The target is an MFS transporter from Brevibacillus.

Target sequence: MYIARIRKLETVVTDANKQKNMWLEMKEGLLTVYTKPLLWGVVRCSTIFNLSWNVIFSVYVLYASQELKISASILGIIYGTLGVGYLFGSLLAQRAVRRFGVGPTIVGSATVAASGGLLAPLAVGSELSMALIMMTGQLLFGMGVSMFSISTISLRQVIVPDALQGRVNATFRFISWGSLPLGSLMGRMIGGTMGLRFALFAGGIGLLASACNYCSPHFYNYA

Starting minibinder: DDEIYDELADAIPSPLSPEERRARYLAVGEKITKAKLEALKAGDDEALLDANMLGQMLIQPAQMGGYDDVVPEFEAMNREMRAEYRASQ

The two are predicted to dock like this:
């Protein structure tokens, strides 16, 4: 049967690629990404950004409640502002890429997120003053995170060959899932040894480092 | 393409019922998927990037709004589109 032979050949090729367990598939995705300079730049930038985000996220509530003494209701408003910023960022990302190019948008969005993240450890004054500073920080942080995520994911989908999309997506999901516990651990360790304010500052600097073009020279020049 | 952006940007703040908003997200998702296929066939990386960004612009508000079934359906549309593209190669 001609159709059965074509399907068998396709099945054999597909099975050979899919007979590998999840760990081997992730390892091959990492090797593929490492050998492609533009993908390697995306991975490095995204990893630094996601790890830094989780450092901040792991200590943010503790800092606001324990050191700044911000009430739970005001903290809820501060997090609501994050959501508003995130939605605005999603609306702005595509237009920013059209206006400035994808590379400058990735760097700019990481810088905006870093600026927002760095406002939290700088919050001073009355509860109202600190809440307003933290709300401004969360607005910028949400905008920057949203624009960064949209731009990097969309760029990755363009530059990865169609046959490799699954392997590269698995690699990025692994990095995203792994960055949560690692970033949380790092944030709690830094906060425990050097203080919660310093942990937030370190996370914000990490976001800024992801914005510096040393991690993403191919992004900046791609557009 | 600007029309797709305007539909998404309008859908986010609109006072739609949950069913109407879900249906609108899925309808826009089909338009985005078609735009991706057209960009792939043309080899137009800029158009493909633009369509991919519109896709992410759909996913994020849908997840935040609690439309949990929109993202899997949109991803299924994209898988079917890529299979159609590969068959045409």
């Amino acid at each position: 049967m001609y159709i059965a032979r074509i399907r068998k050949l396709e099945t054999v090729v597909t099975d050979a690629n899919k007979q590998k367990n999840m760990w081997l598939e992730m390892k091959e995705g990492l090797l593929t990404v490492y050998t492609k300079p533009l993908l390697w730049g995306v991975v490095r930038c995204s990893t630094i950004f996601n790890l830094s985000w989780n450092v901040i996220f792991s200590v943010y509530v503790l800092y606001a409640s324990q050191e700044l003494k911000i009430s739970a209701s005001i903290l809820g408003i501060i997090y609501g502002t994050l959501g508003v910023g995130y939605l605005f960022g999603s609306l702005l990302a595509q237009r920013a890429v059209r206006r400035f190019g994808v590379g400058p948008t990735i760097v700019g969005s990481a810088t905006v997120a870093a600026s927002g993240g760095l406002l939290a450890p700088l919050a001073v004054g009355s509860e109202l003053s600190m809440a307003l500073i933290m709300m401004t920080g969360q607005l910028l942080f949400g905008m920057g995170v949203s624009m960064f995520s949209i731009s990097t994911i969309s760029l990755r989908q363009v530059i990865v060959p169609d046959a490799l999309q699954g392997r590269v997506n698995a690699t990025f999901r692994f990095i995203s899932w792994g960055s949560l516990p690692l970033g949380s651990l790092m944030g709690r360790m830094i906060g425990g040894t050097m203080g919660l304010r310093f942990a937030l500052f370190a996370g914000g600097i990490g976001l800024l480092a992801s914005a510096c073009n040393y991690c993403s020279p191919h992004f900046y020049n791609y557009a | 393409d600007d029309e797709i952006y305007d539909e998404l940007a309008d859908a986010i703040p609109s006072p739609l019922s949950p069913e109407e908003r879900r249906a609108r997200y899925l309808a826009v998702g089909e338009k985005i998927t078609k735009a991706k296929l057209e960009a792939l066939k043309a080899g137009d990386d800029e158009a493909l990037l633009d369509a991919n960004m519109l896709g992410q612009m759909l996913i994020q508000p849908a997840q935040m709004g609690g439309y949990d079934d929109v993202v899997p359906e949109f991803e299924a549309m994209n898988r079917e589109m890529r299979a159609e593209y590969r068959a045409s190669q």

Every structure and outcome here is computed rather than measured, with effects on binding judged by scoring the interfaces of predicted complexes.

We begin with L54N in the binder's third helix, where the leucine rests against the target's Q94. The modelled interaction gets weaker, so the starting design remains our reference, the best so far. Asparagine hydrogen-bonds to Q94, but the binder's D2 and D6 lose their salt bridges to the target's R95, and the new bond may not repay that loss.

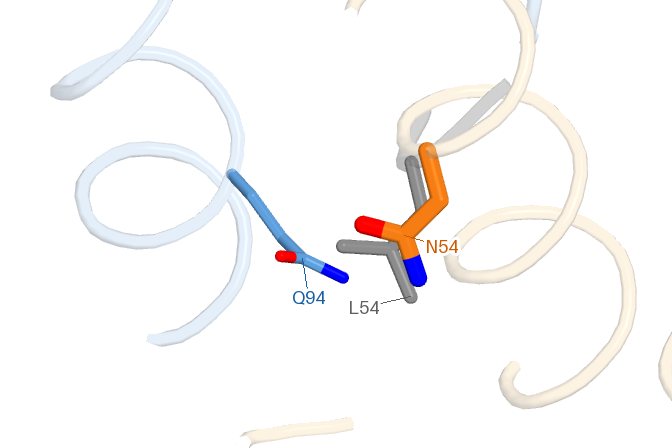
L54N beside the target's Q94, with the old side chain gray, the new one orange and target residues blue. The close-ups each come from a single predicted structure, whose polar contacts are dashed; the discussion ignores those that don't recur across predictions.

Round two is P61N, replacing a third-helix proline that lies against the target's L87. This edit is expected to help, and it joins the reference. Asparagine hydrogen-bonds to the target's S90, while the binder's I12 picks up L87. The gain may come from a polar partner for the serine, or from relieving the helix of a proline.

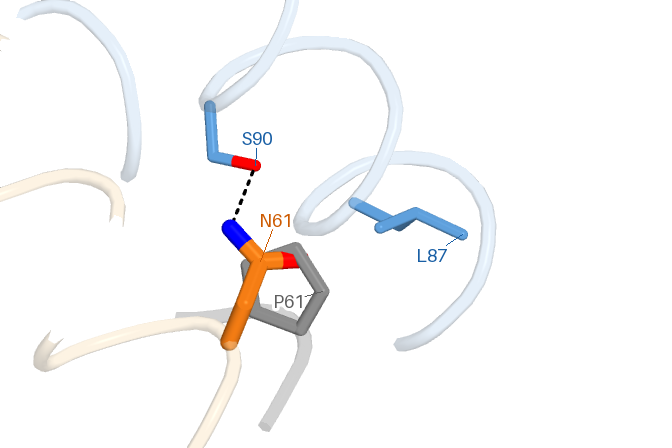
P61N with the target's L87 and S90.

Next comes R79Q, at a fourth-helix position with no lasting target contact. The prediction is essentially unchanged, and we keep arginine. Glutamine finds no steady partner either, so the charge here probably matters little.

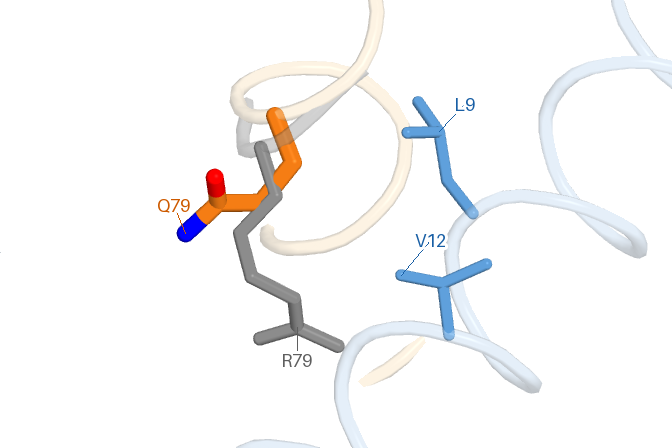
R79Q with the target's L9 and V12.

In round four, L48W enlarges a third-helix side chain that sits on the target's V158. The modelled interface deteriorates sharply, and the edit is dropped. Tryptophan still meets V158, but the binder's L49 loses the target's V102, and its D50 loses the target's Q94. The bulky ring plausibly unseats its neighbours on the helix.

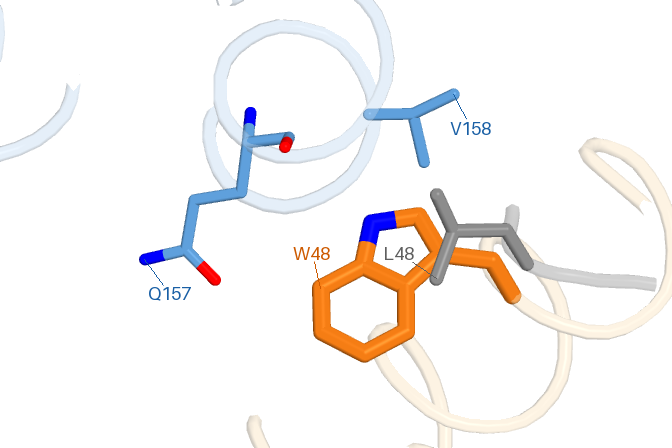
L48W with the target's Q157 and V158.

Y85H changes a fourth-helix tyrosine that only grazes the target's D162. It comes out level, leaving the reference alone. Histidine is just as marginal a contact, which suggests little rides on this ring.

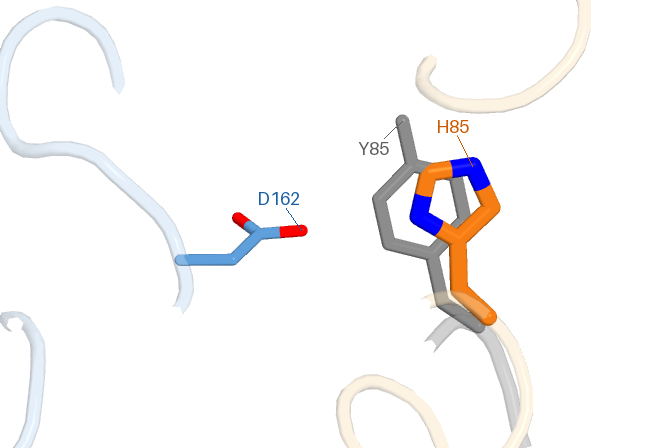
Y85H near the target's D162.

Round six is L49Y+N52S, both in the third helix. The leucine nestles among the target's V102, S154, L155 and V158, while the asparagine hydrogen-bonds with S154 and leans on Q157. The pair comes out far behind in the prediction and is discarded. Tyrosine adds contacts with the target's V97 and S151 backbone, and serine bonds to Q157 but gives up the bond to the S154 backbone. The binder's D50 also loses the target's Q94. Crowding at 49 or a shorter reach at 52 could be responsible.

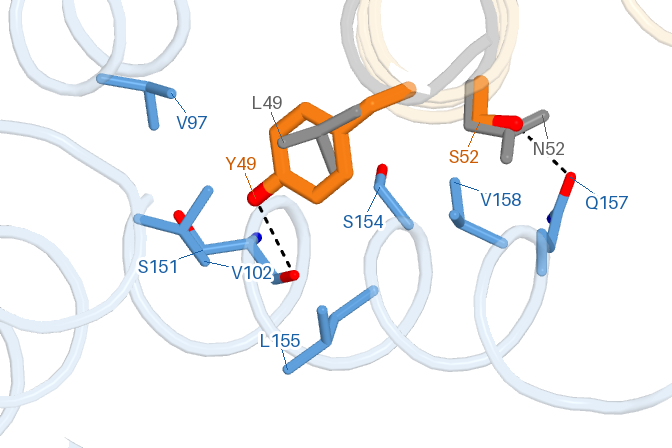
L49Y+N52S with the target's V97, V102, S151, S154, L155, Q157 and V158.

Now take P13L+P72A, replacing prolines in the first and fourth helices, neither in steady contact with the target. The modelled interaction gets much stronger, and both edits enter the reference. L13 now lies against the target's L91, a natural hydrophobic match, although a few nearby contacts fade. A72 has no steady partner but could favor the helical fold. Because the edits come together, we cannot divide the credit.

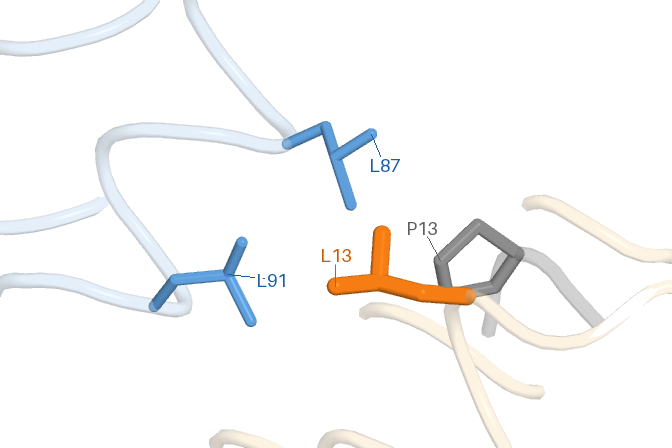
P13L with the target's L87 and L91.

Round eight brings Y5I+L48I. The first-helix tyrosine hydrogen-bonds to the backbone of the target's L91 and lies along R95, while the leucine touches V158. This variant is far inferior by the score, so neither edit stays. I48 keeps V158, but I5 has no hydroxyl and touches the target's Q94 instead. Losing the tyrosine's anchor is a plausible cause, as is the differently branched side chain at 48.

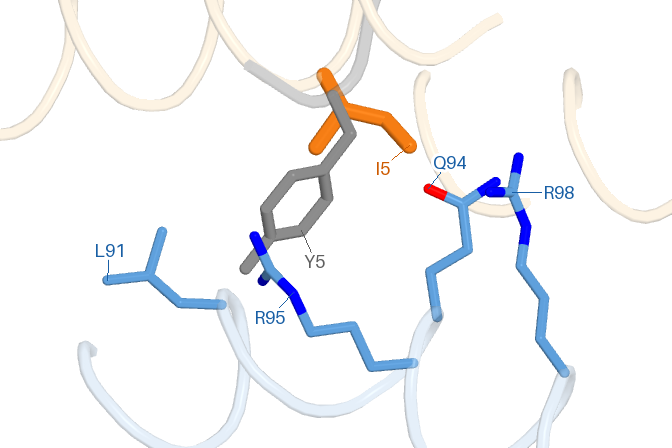
Y5I with the target's L91, Q94, R95 and R98.

With R82Q we alter a fourth-helix arginine lying against the target's D162. The modelled interface holds steady, as does the reference. Glutamine makes no lasting contact, and the binder's R86 loses its salt bridge to D162, suggesting that this acidic site contributes little.

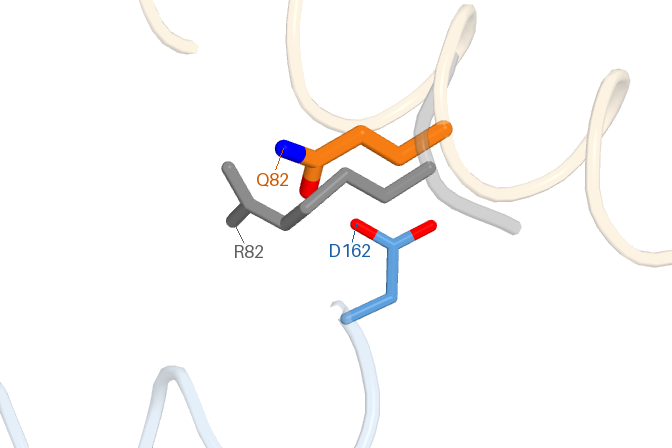
R82Q near the target's D162.

Round ten is K36R, in the second helix, where lysine just brushes the target's Q157. The edit is expected to make little difference and is not kept. Arginine also only skims Q157, as we might expect of a similar side chain at the rim.

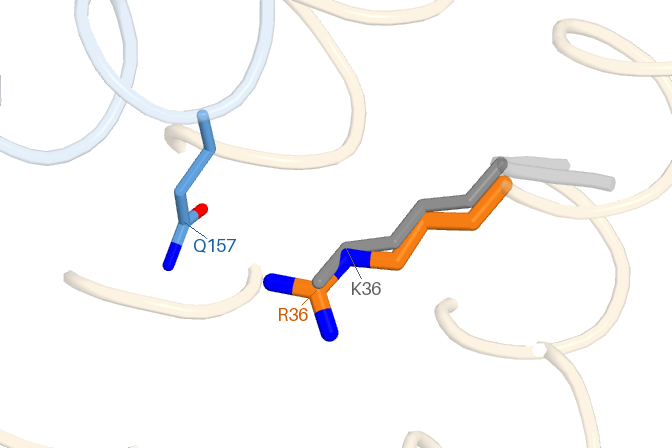
K36R near the target's Q157.

R82K returns to the arginine beside the target's D162. The result is about equal by the score, so arginine stays. Lysine hydrogen-bonds to the target's Q165 instead, and the position appears tolerant of different polar residues.

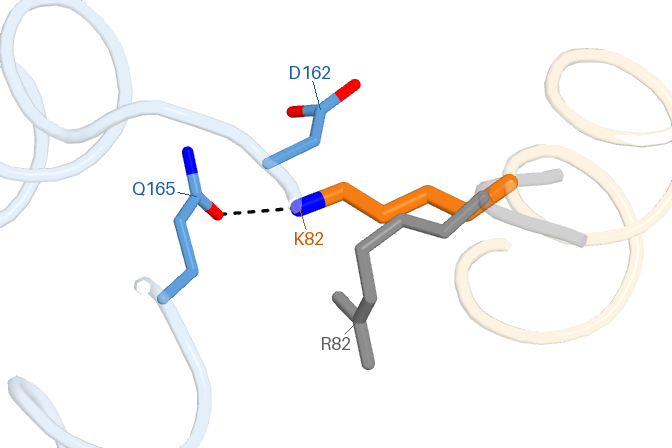
R82K with the target's D162 and Q165.

Round twelve combines L49G+M57F in the third helix. The leucine touches the target's V102, S154 and V158, and the methionine touches L91. The pair is expected to hurt badly and is set aside. No reliable binding pose emerges, so we have no new contacts to read. Glycine removes a hydrophobic side chain and may loosen the helix, while a rigid phenylalanine may not fit where methionine does.

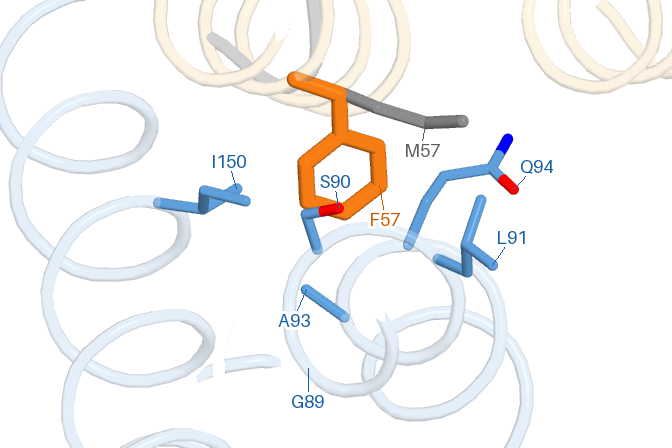
M57F, with the variant laid onto the earlier design's pose, among the target's G89, S90, L91, A93, Q94 and I150.

D2S+R86N edits two charged binder residues, which form salt bridges with the target's R98 and D162, respectively. The modelled interaction is about as strong as before, and the reference stands. Both bridges vanish, perhaps cheaply because water competes for such charges. The binder's D50 also stops packing against the target's Q94, so that loss alone is unlikely to explain the earlier setbacks.

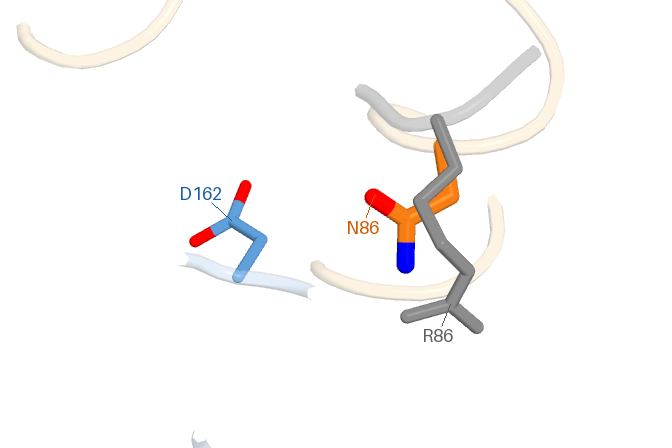
R86N near the target's D162.

In round fourteen, Q56H changes a third-helix glutamine that rests on the target's I150 and I153. It ties in the prediction and is not adopted. Histidine keeps both contacts and hydrogen-bonds to the target's Q157, while the binder's N52 loses touch with that residue, possibly an even trade.

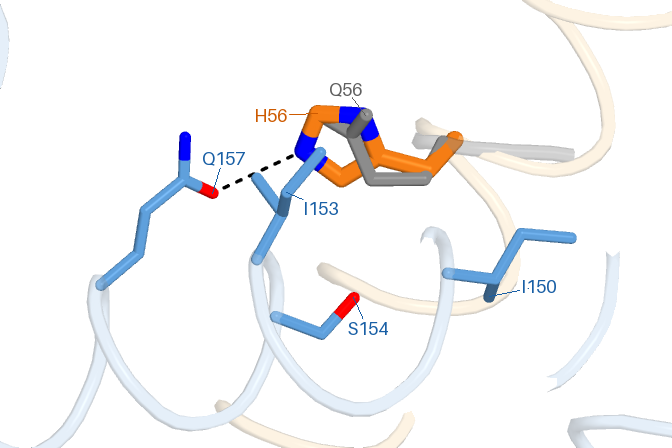
Q56H with the target's I150, I153, S154 and Q157.

L54P revisits the leucine against the target's Q94. The modelled interface neither improves nor deteriorates appreciably, and we retain leucine. Proline hardly reaches Q94, so lost leucine packing is a poor explanation for the asparagine result. The contacts do not tell us why a proline is tolerated in this helix.

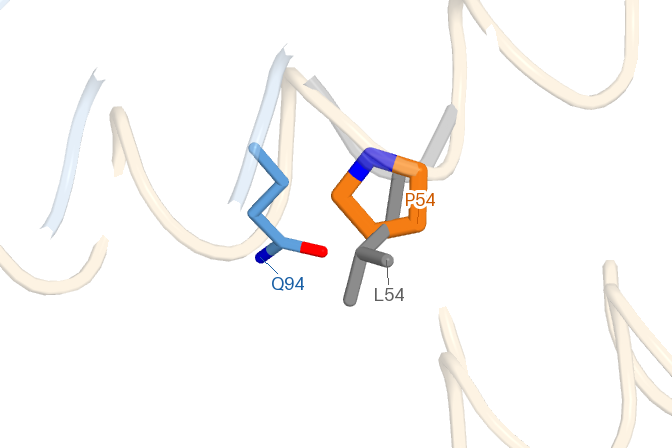
L54P beside the target's Q94.

Round sixteen is N61T, replacing the asparagine that bonds to the target's S90. The two designs are comparable by the score, and asparagine stays. Threonine makes only glancing contact, but the binder's Q60 switches its hydrogen bond from the target's S146 to S90. Either that compensates, or the earlier gain owed more to removing proline.

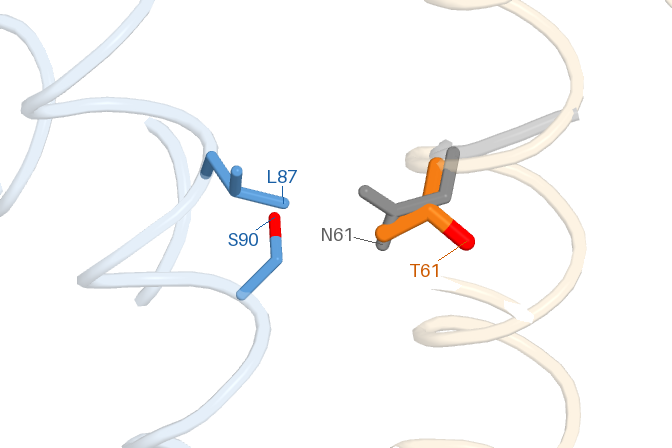
N61T with the target's L87 and S90.

Then comes K36F+N52I. The lysine skims the target's Q157, and the asparagine hydrogen-bonds with S154 and touches Q157. The pair comes out behind in the prediction and is not carried forward. F36 has no steady partner, while I52 contacts the target's S154, Q157 and V158 without any hydrogen bond. The binder's D50 also loses its salt bridge to the target's R98. Lost polar bonds may be the cost, though neither edit is tested alone.

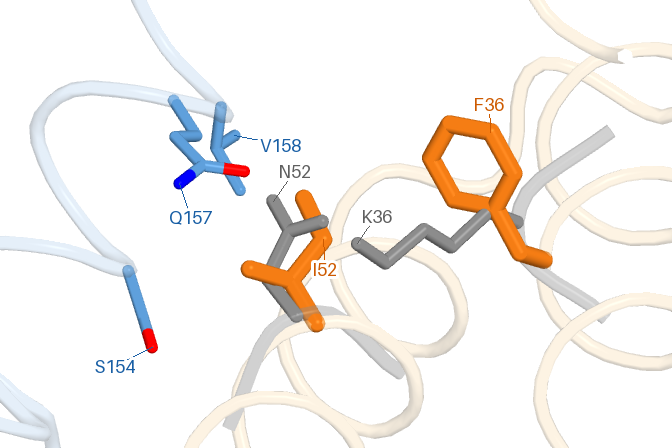
K36F+N52I with the target's S154, Q157 and V158.

The best design overall carries P13L+P61N+P72A and comes out far ahead of the start, with a confidently predicted interface.

Final sequence: DDEIYDELADAILSPLSPEERRARYLAVGEKITKAKLEALKAGDDEALLDANMLGQMLIQNAQMGGYDDVVAEFEAMNREMRAEYRASQ

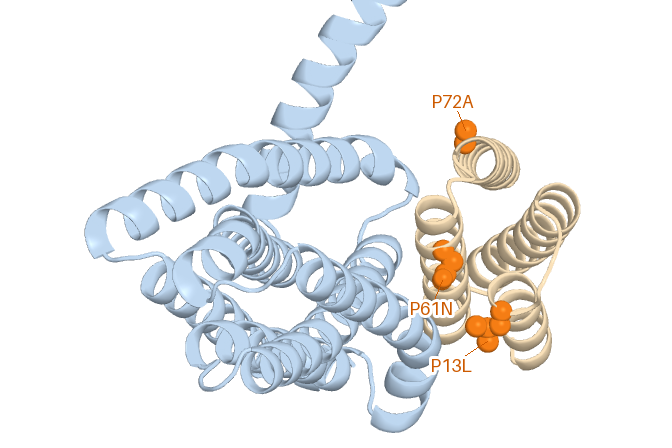
The final complex, with the target pale blue, the binder pale orange and side chains that differ from the start as orange spheres.

So what does this target want? The predictions favor a binder whose third helix carries the interface with medium-sized hydrophobic side chains: L48 and L49 around the target's V158 and V102, M53 between its Q94 and I150, and M57 and M64 along its L91 and L87. Polar binder residues lie between them, with D50 facing the target's Q94 and R98, N52 bonding to S154, and Q60 and N61 reaching S146 and S90. From the first helix, Y5 and L13 meet the target's L91. Several of these preferences rest on paired edits, and binder positions 50, 53, 60 and 64 are never varied.

The predictions also favor replacing the binder's prolines at 61 and, as a pair, at 13 and 72. They are largely indifferent to the edits tried at binder positions 2, 56, 79, 82, 85 and 86. They argue against tryptophan at 48 and asparagine at 54, and for caution in replacing the binder's Y5, L49, N52 or M57, since every variant that does so has a weaker modelled interaction.